# Antibody replacements at the coatomer alpha interface

Target, the eukaryotic coatomer alpha subunit: RKQSPASKSGLSFHPKRPWILTSLHNGVIQLWDYRMCTLIDKFDEHDGPVRGIDFHKQQPLFVSGGDDYKIKVWNYKLRRCLFTLLGHLDYIRTTFFHHEYPWILSASDDQTIRVWNWQSRTCVL

Starting antibody Fv, numbered sequentially along its heavy (H:) and light (L:) chains: VH: QVQLVQSGAEVKKPGSSVKVSCKASGYTFRGQVVSWVRQAPGQGLEWIGGIVFDSGSTNYNAKFQGRVTITVDKSTTTAYMELSSLRSEDTAVYFCARGPPFEKPTALLVWGQGTTVTVSS VL: DIQMTQSPSSLSASVGDRVTITCKASQSIKNKLAWYQQKPGKAPKFLIYAADLLFSGVPDRFSGSGSGTDFTLTISSLQPEDFATYFCQQFYDYPLTFGQGTKLEIK

The two are predicted to dock like this:
Amino acid sequence: RKQSPASKSGLSFHPKRPWILTSLHNGVIQLWDYRMCTLIDKFDEHDGPVRGIDFHKQQPLFVSGGDDYKIKVWNYKLRRCLFTLLGHLDYIRTTFFHHEYPWILSASDDQTIRVWNWQSRTCVL
Amino acid sequence: QVQLVQSGAEVKKPGSSVKVSCKASGYTFRGQVVSWVRQAPGQGLEWIGGIVFDSGSTNYNAKFQGRVTITVDKSTTTAYMELSSLRSEDTAVYFCARGPPFEKPTALLVWGQGTTVTVSS
Amino acid sequence: DIQMTQSPSSLSASVGDRVTITCKASQSIKNKLAWYQQKPGKAPKFLIYAADLLFSGVPDRFSGSGSGTDFTLTISSLQPEDFATYFCQQFYDYPLTFGQGTKLEIK
Repeated sequence: RKQSPASKSGLSFHPKRPWILTSLHNGVIQLWDYRMCTLIDKFDEHDGPVRGIDFHKQQPLFVSGGDDYKIKVWNYKLRRCLFTLLGHLDYIRTTFFHHEYPWILSASDDQTIRVWNWQSRTCVL
Repeated sequence: QVQLVQSGAEVKKPGSSVKVSCKASGYTFRGQVVSWVRQAPGQGLEWIGGIVFDSGSTNYNAKFQGRVTITVDKSTTTAYMELSSLRSEDTAVYFCARGPPFEKPTALLVWGQGTTVTVSS
Repeated sequence: DIQMTQSPSSLSASVGDRVTITCKASQSIKNKLAWYQQKPGKAPKFLIYAADLLFSGVPDRFSGSGSGTDFTLTISSLQPEDFATYFCQQFYDYPLTFGQGTKLEIK
């Protein structure tokens, strides 16, 4: 039962495991094993809908971006939010990791696209 | 660019009213709270009140209750603050500002440039 | 109403100094505290959200810490453009209230 828009629509598949991240309208992010149909974990620190979700290809991380203007980087092995990035001034529509560089790309209704370095935790563009 | 642009400076007599506008540039307000804050010369910041842009629901500092009216015009993406029965101690720079939705009250992320209101005879 | 008390009221410092400004709330506000910088004739500029989250574009020499009632803003190596007045603001409960401000002067 899914639909898989691009990874930028509140839905992301893990690169290796049979796992999917998805969000509820209240901002709770759920990690599911879709072969076993079991909930693995949930992540509950956004204050509104989360539309951008993307797994990192190598690290045990994912990034989320929401209508609360916040980008959060999470470690799903440790089950916690590592940090939050704030700079967008309207709803965040998509967030994803760059395939090589330590960057997050985000797009917002504030009419900007931003590039963040998630190692230094700074906006670089 | 996201900006809040306010109306120009006003000189008013005691007993009169002033209405300051705050227009969003480059986007529309959506679910945000627009707040008004003033600063008398040489003084700190004082919150006057705010309005939820979409619903029109207001919250006022009790100090100003009865003298202040905050409104919105959705068609022009503009918020207004009207302060009546002006006194010399209302002389100040009046700022509009907004923060993210869903958290009320909230911090003030984007500020207008300020509008100087001078009340003198 | 939640009262916010800043100290010091003013502070003289030299470029390169480490500066700490404190803000105390009259009751617990958890982490619901923001910091602003204001230069003469200008609107306040947002610096820090929720006690310790630095807003994008603010130099990393600025940092915030604290929770409950006691909060600090630290500038690790003061630059000429940092001479300004700094305000804390609680956003835990209405009415929104600000600290009195700390004027940071060069010397």

Every structure and binding effect described here is computed, and none is measured.

## Around target Tyr69 and Leu89

What happens with the replacement H:Leu109 to Val, in CDR-H3?

Prediction: The modelled interface deteriorates sharply. H:Leu109 only grazes target Tyr69 and Leu89, yet with valine the antibody can no longer be placed reliably on the target. Valine is shorter and branches next to the backbone, so it may support the loop differently, but such light contacts do not explain so large an effect. The starting design remains the parent sequence.

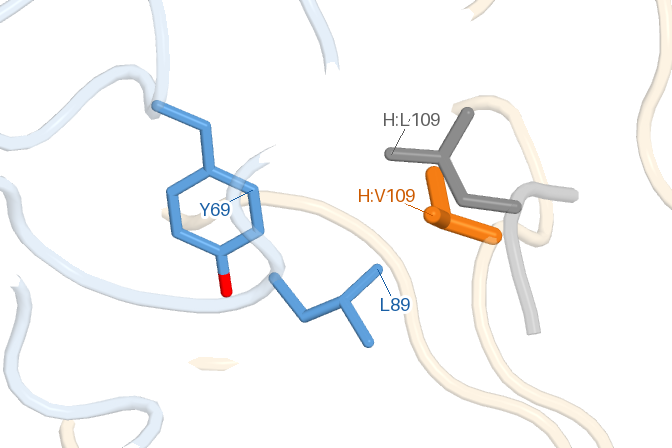
H:Leu109 to Val is shown beside target Tyr69 and Leu89, with the old side chain in gray, the new one in orange and target residues in blue. Here and below, any dashes link polar atoms that lie close in one sampled model; the text goes by what most predictions agree on, which may be fewer bonds.

How does a design fare that combines H:Gly26 to Ala in CDR-H1, H:Leu109 to Phe in CDR-H3 and L:Phe55 to Met in CDR-L2?

Prediction: It is a better predicted binder and becomes the parent sequence. The larger H:Phe109 rests against target Tyr69, Leu86 and Leu89. L:Met55 keeps the old ring's contacts with target Leu86 and Gly87 but not Leu89. The backbone hydrogen bond from H:Gly26 to target Gln111 disappears, and alanine makes no lasting contact in its place.

Elsewhere, H:Tyr27 meets target Asp109, and hydrogen bonds form from the H:Arg30 backbone to target Tyr91 and from H:Gln32 to target Asp90, while L:Phe46 leaves target Leu86. Because the three replacements arrive together, none can be given the credit alone.

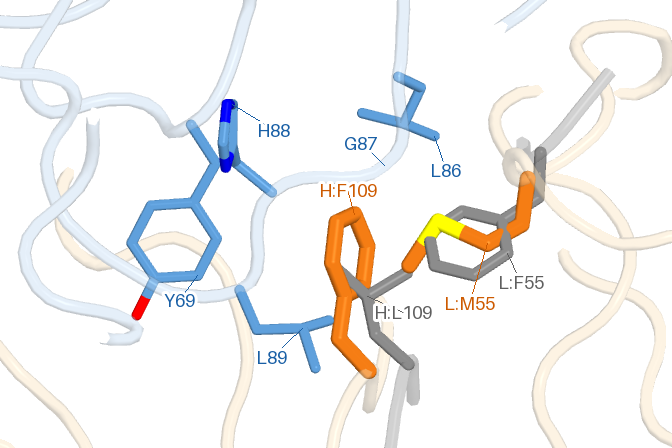
L:Phe55 to Met and H:Leu109 to Phe are shown with target Tyr69, Leu86, Gly87 and Leu89.

What follows from H:Arg98 to Asn and H:Val110 to Leu in CDR-H3, together with L:Leu53 to Glu in CDR-L2?

Prediction: The combination is predicted to be strongly deleterious, and the parent sequence stays. In the parent, H:Arg98 hydrogen-bonds to target Tyr69 and the backbone of Leu89, H:Val110 lies against target Leu89, and L:Leu53 covers target Thr84 and Leu86. The new design has no dependable bound arrangement. Asparagine may be too short for arginine's bonds, leucine may crowd the valine site, and glutamate brings charge to a largely nonpolar patch. Any of these could be responsible.

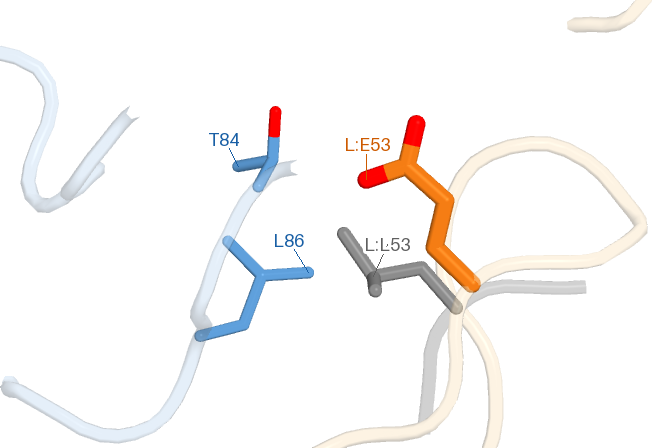
L:Leu53 to Glu is shown next to target Thr84 and Leu86.

How does the interface respond to H:Gln32 to Arg, in CDR-H1?

Prediction: This design is a far poorer predicted binder and is set aside. H:Gln32 hydrogen-bonds to target Asp90 in the parent sequence. Arginine might seem a natural partner for that acid, but the position of the antibody becomes uncertain. The site may lack room for a longer, charged side chain.

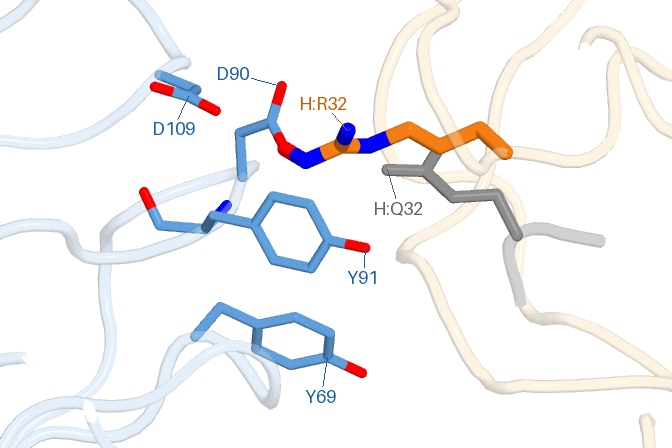
H:Gln32 to Arg is shown among target Tyr69, Asp90, Tyr91 and Asp109.

## Along the CDR-H3 loop

What is the effect of H:Pro100 to Phe?

Prediction: The modelled interface improves, and H:Phe100 joins the parent sequence. Proline touches only target Tyr69, whereas phenylalanine also reaches Leu86. The hydrogen bonds from H:Arg30 to target Tyr91 and from H:Gln32 to target Asp90 are lost, as is the contact between H:Phe109 and target Leu86. An aromatic ring spanning a tyrosine and a leucine plausibly buries enough nonpolar surface to outweigh these losses.

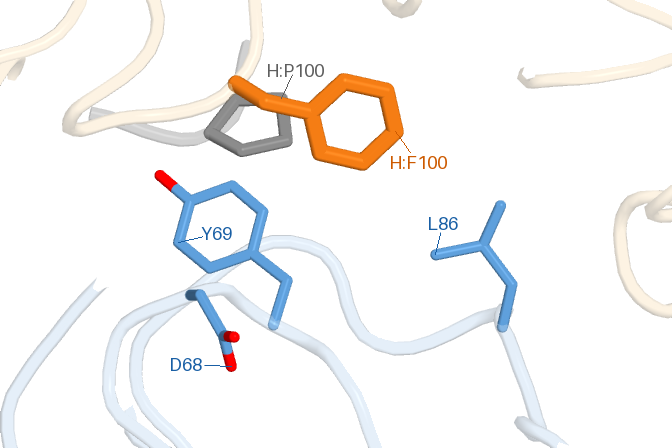
H:Pro100 to Phe is shown with target Asp68, Tyr69 and Leu86.

Two residues further along, what does H:Phe102 to Pro do?

Prediction: The replacement is predicted to be highly deleterious and is not kept. The H:Phe102 ring lies across target Asp47, Gly48, Asp67 and Asp68, and with proline no well-defined complex emerges. Proline both removes that broad surface and restricts the backbone, so lost packing and an altered loop shape are both possible causes.

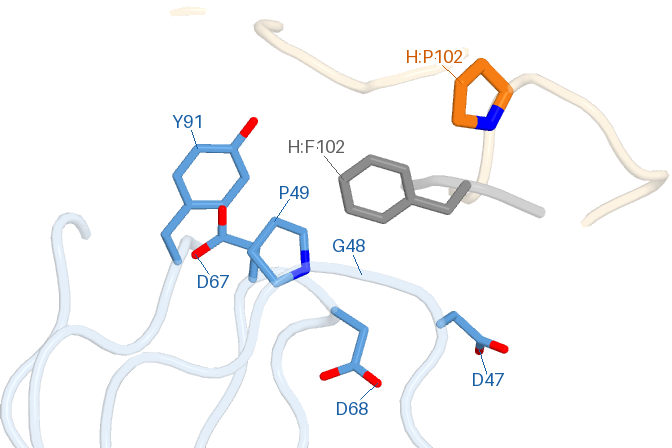
H:Phe102 to Pro is overlaid on the parent's pose, near target Asp47, Gly48, Asp67 and Asp68.

What comes of H:Phe109 to Leu, which restores the starting residue?

Prediction: The result is a better predicted binder, which becomes the parent sequence. Both side chains contact target Tyr69 and Leu89, so the contacts alone do not account for the gain. With a ring now at H:100, leucine may fit more comfortably than a second ring, while still offering reach that valine lacks. This comparison does not tell us which residue is preferable beside the earlier H:Pro100.

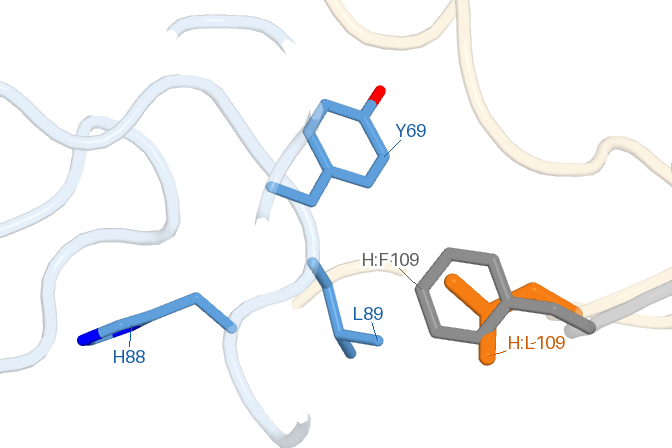
H:Phe109 to Leu is shown with target Tyr69, His88 and Leu89.

## CDR-L2 and the middle of CDR-H3

How does the design fare with L:Leu54 to Ala, in CDR-L2?

Prediction: The replacement is predicted to be neutral, and the parent sequence keeps leucine. Either side chain only brushes target Leu86, which suggests that this position contributes little directly. H:Phe102 also loses a contact with target Pro49, at no evident cost.

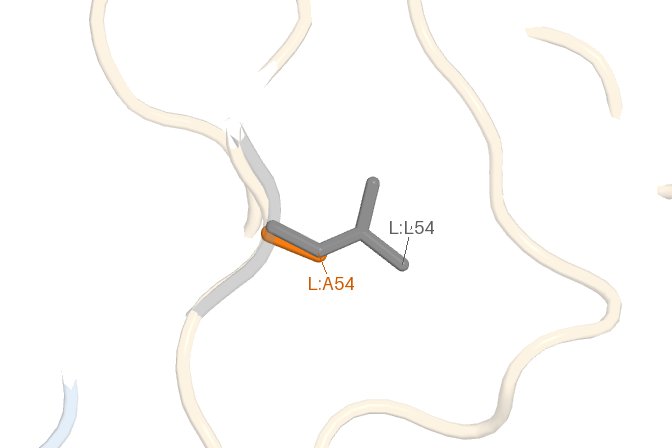
L:Leu54 to Ala is shown with no target residue near enough to be drawn.

What happens with H:Pro101 to Ala, in CDR-H3?

Prediction: The modelled interface deteriorates, so proline stays. H:Pro101 sits against target Asp68 and Tyr69, while alanine retains only Tyr69. H:Glu103 gains a salt bridge to target Lys70, but H:Arg30 loses one to target Asp90 and L:Leu53 parts from target Thr84. These scattered changes suggest that proline helps set the loop's shape as well as providing contact.

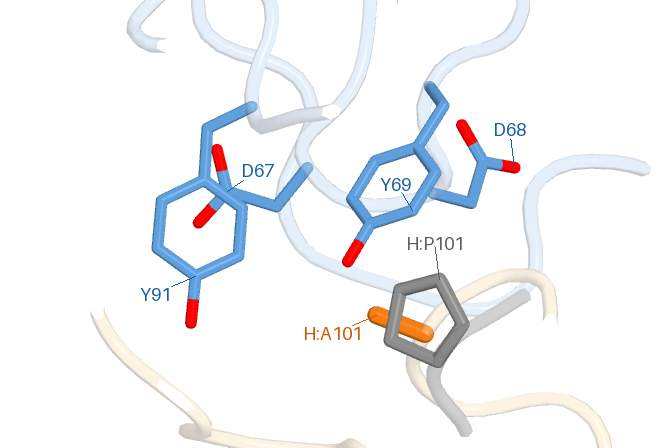
H:Pro101 to Ala is shown beside target Asp67, Asp68, Tyr69 and Tyr91.

What if H:Pro101 to Thr is combined with L:Leu53 to Asn and L:Met55 to Tyr?

Prediction: This design is a much poorer predicted binder and is not carried forward. H:Thr101 gives up target Asp68, contacts Tyr69 and Tyr91, and hydrogen-bonds to Tyr69. L:Asn53 scarcely reaches target Thr84 and Leu86, which leucine covers. L:Tyr55 keeps the contacts with target Leu86 and Gly87 and adds a hydrogen bond to the Gly87 backbone. The salt bridge from H:Glu103 to target Lys70 appears again.

The added polar bonds apparently fail to make up for lost nonpolar packing or loop rigidity, although the share of each replacement is unknown.

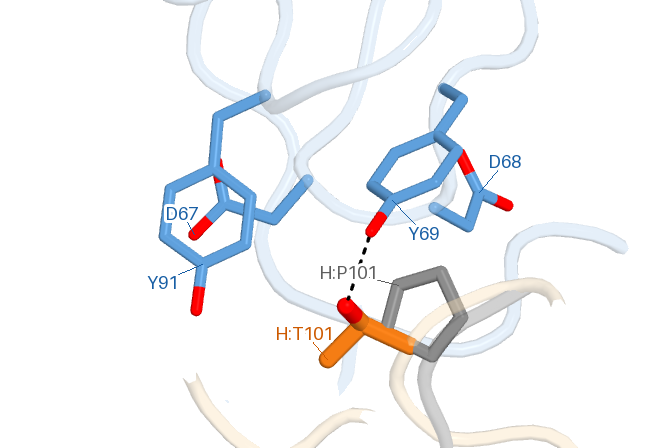
H:Pro101 to Thr is shown with target Asp67, Asp68, Tyr69 and Tyr91.

What does H:Phe102 to Pro do in the parent sequence that now carries H:Leu109?

Prediction: The modelled interface deteriorates severely, and phenylalanine is retained. Here the ring covers target Asp47, Gly48, Pro49 and Asp67, and the proline design again cannot be positioned with any certainty. The penalty therefore holds with either leucine or phenylalanine at H:109.

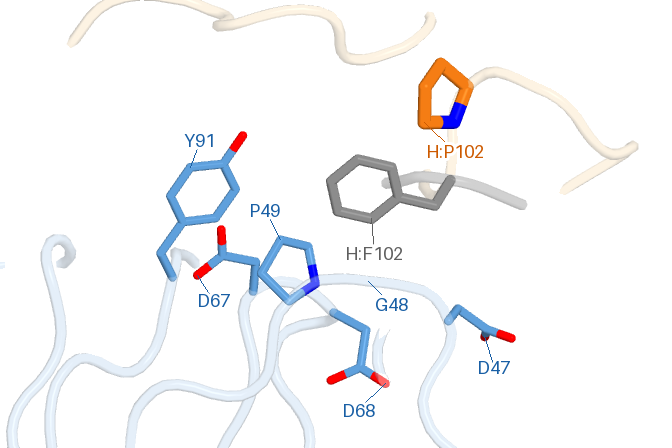
H:Phe102 to Pro is superimposed on the parent's pose, beside target Asp47, Gly48, Pro49 and Asp67.

What is the effect of L:Met55 to Phe, a return to the starting residue in CDR-L2?

Prediction: The modelled interface holds about level, and methionine stays. Both residues lie against target Leu86 and Gly87, and phenylalanine also reaches Leu89 without a clear advantage. The site seems to accept either a flexible or an aromatic hydrophobic side chain.

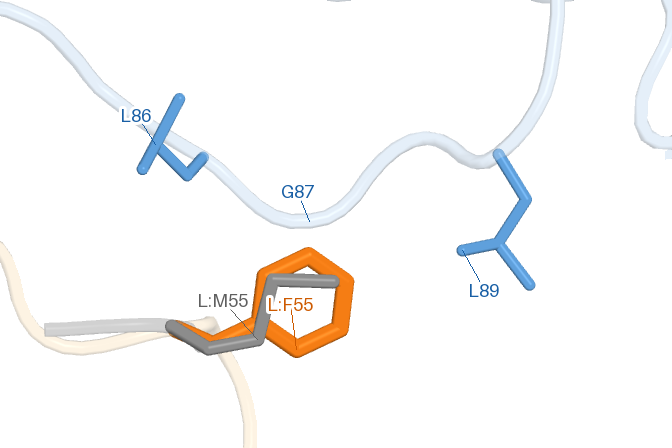
L:Met55 to Phe is shown against target Leu86, Gly87 and Leu89.

At the next position, what follows from L:Ser56 to Met?

Prediction: This replacement is predicted to be neutral, leaving the parent sequence unchanged. Both residues touch target Trp116 and form a backbone-to-backbone hydrogen bond with target Leu86. Methionine extends to target Gly87, Arg114 and Cys123, and H:Tyr27 gains packing and a hydrogen bond at target Asp110. The extra contacts bring no clear predicted gain, perhaps because the shared backbone bond matters more than the side chain.

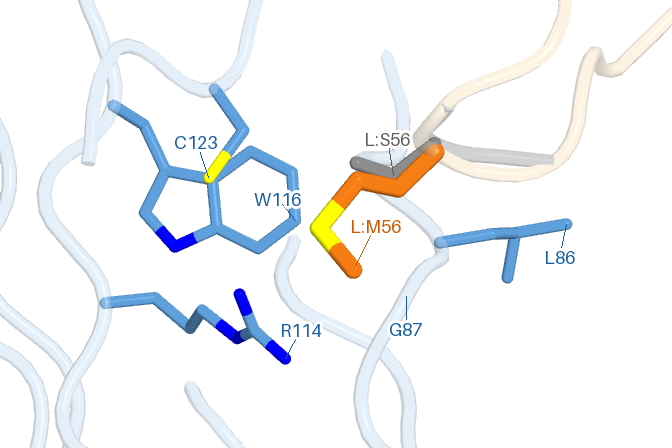
L:Ser56 to Met is shown with target Leu86, Gly87, Arg114, Trp116 and Cys123.

How does the interface respond to H:Phe102 to Leu, in CDR-H3?

Prediction: The design is a poorer predicted binder, and the parent sequence stands. Phenylalanine spans target Asp47, Gly48, Pro49 and Asp67, whereas leucine only skims Asp47 and Gly48. Leucine costs less than proline, but hydrophobicity alone seems insufficient. A broad, flat ring probably suits this surface, where a glycine leaves the target backbone accessible.

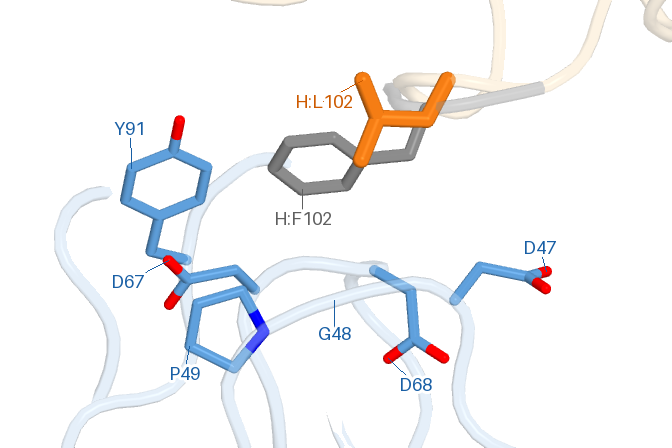
H:Phe102 to Leu is shown near target Asp47, Gly48, Pro49 and Asp67.

## The interface as a whole

The best design overall is a far better predicted binder than the start, and its interface is modelled with confidence. It carries H:Gly26 to Ala, H:Pro100 to Phe and L:Phe55 to Met. Of these, only H:Pro100 to Phe shows a predicted benefit as a single replacement.

Its sequence: VH: QVQLVQSGAEVKKPGSSVKVSCKASAYTFRGQVVSWVRQAPGQGLEWIGGIVFDSGSTNYNAKFQGRVTITVDKSTTTAYMELSSLRSEDTAVYFCARGFPFEKPTALLVWGQGTTVTVSS VL: DIQMTQSPSSLSASVGDRVTITCKASQSIKNKLAWYQQKPGKAPKFLIYAADLLMSGVPDRFSGSGSGTDFTLTISSLQPEDFATYFCQQFYDYPLTFGQGTKLEIK

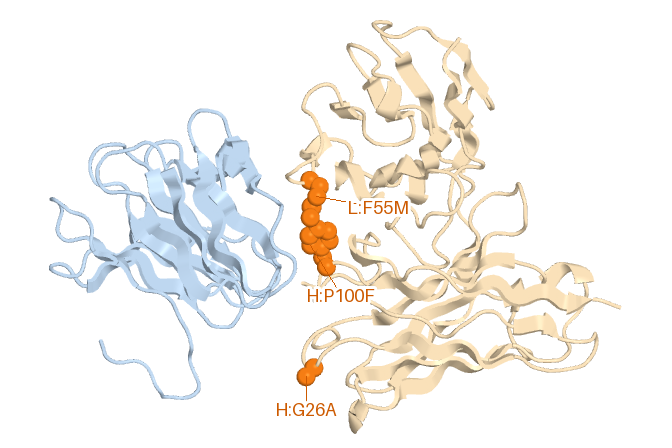
The whole final complex is shown with the target in pale blue, the binder in pale orange and the side chains that differ from the start as orange spheres.

The predictions favor nonpolar coverage of target Tyr69, Leu86 and Leu89. CDR-H3 supplies much of it through an aromatic ring at H:100, proline at H:101 and leucine at H:109, alongside H:Val110. A second ring, at H:102, is favored over the target loop from Asp47 to Pro49. On the light chain, L:Leu53 and either methionine or phenylalanine at L:55 cover the surface around target Leu86, while L:54 tolerates alanine and L:56 tolerates methionine.

The predictions also favor keeping H:Gln32 and probably H:Arg98, which both hydrogen-bond to target Tyr69, although the evidence for H:Arg98, H:Val110 and L:Leu53 comes only from combined replacements. They disfavor arginine at H:32, valine at H:109, removing the proline at H:101 or the ring at H:102 and, less certainly, polar residues at L:53. In these designs, an added hydrogen bond or salt bridge does not by itself signal a better predicted binder.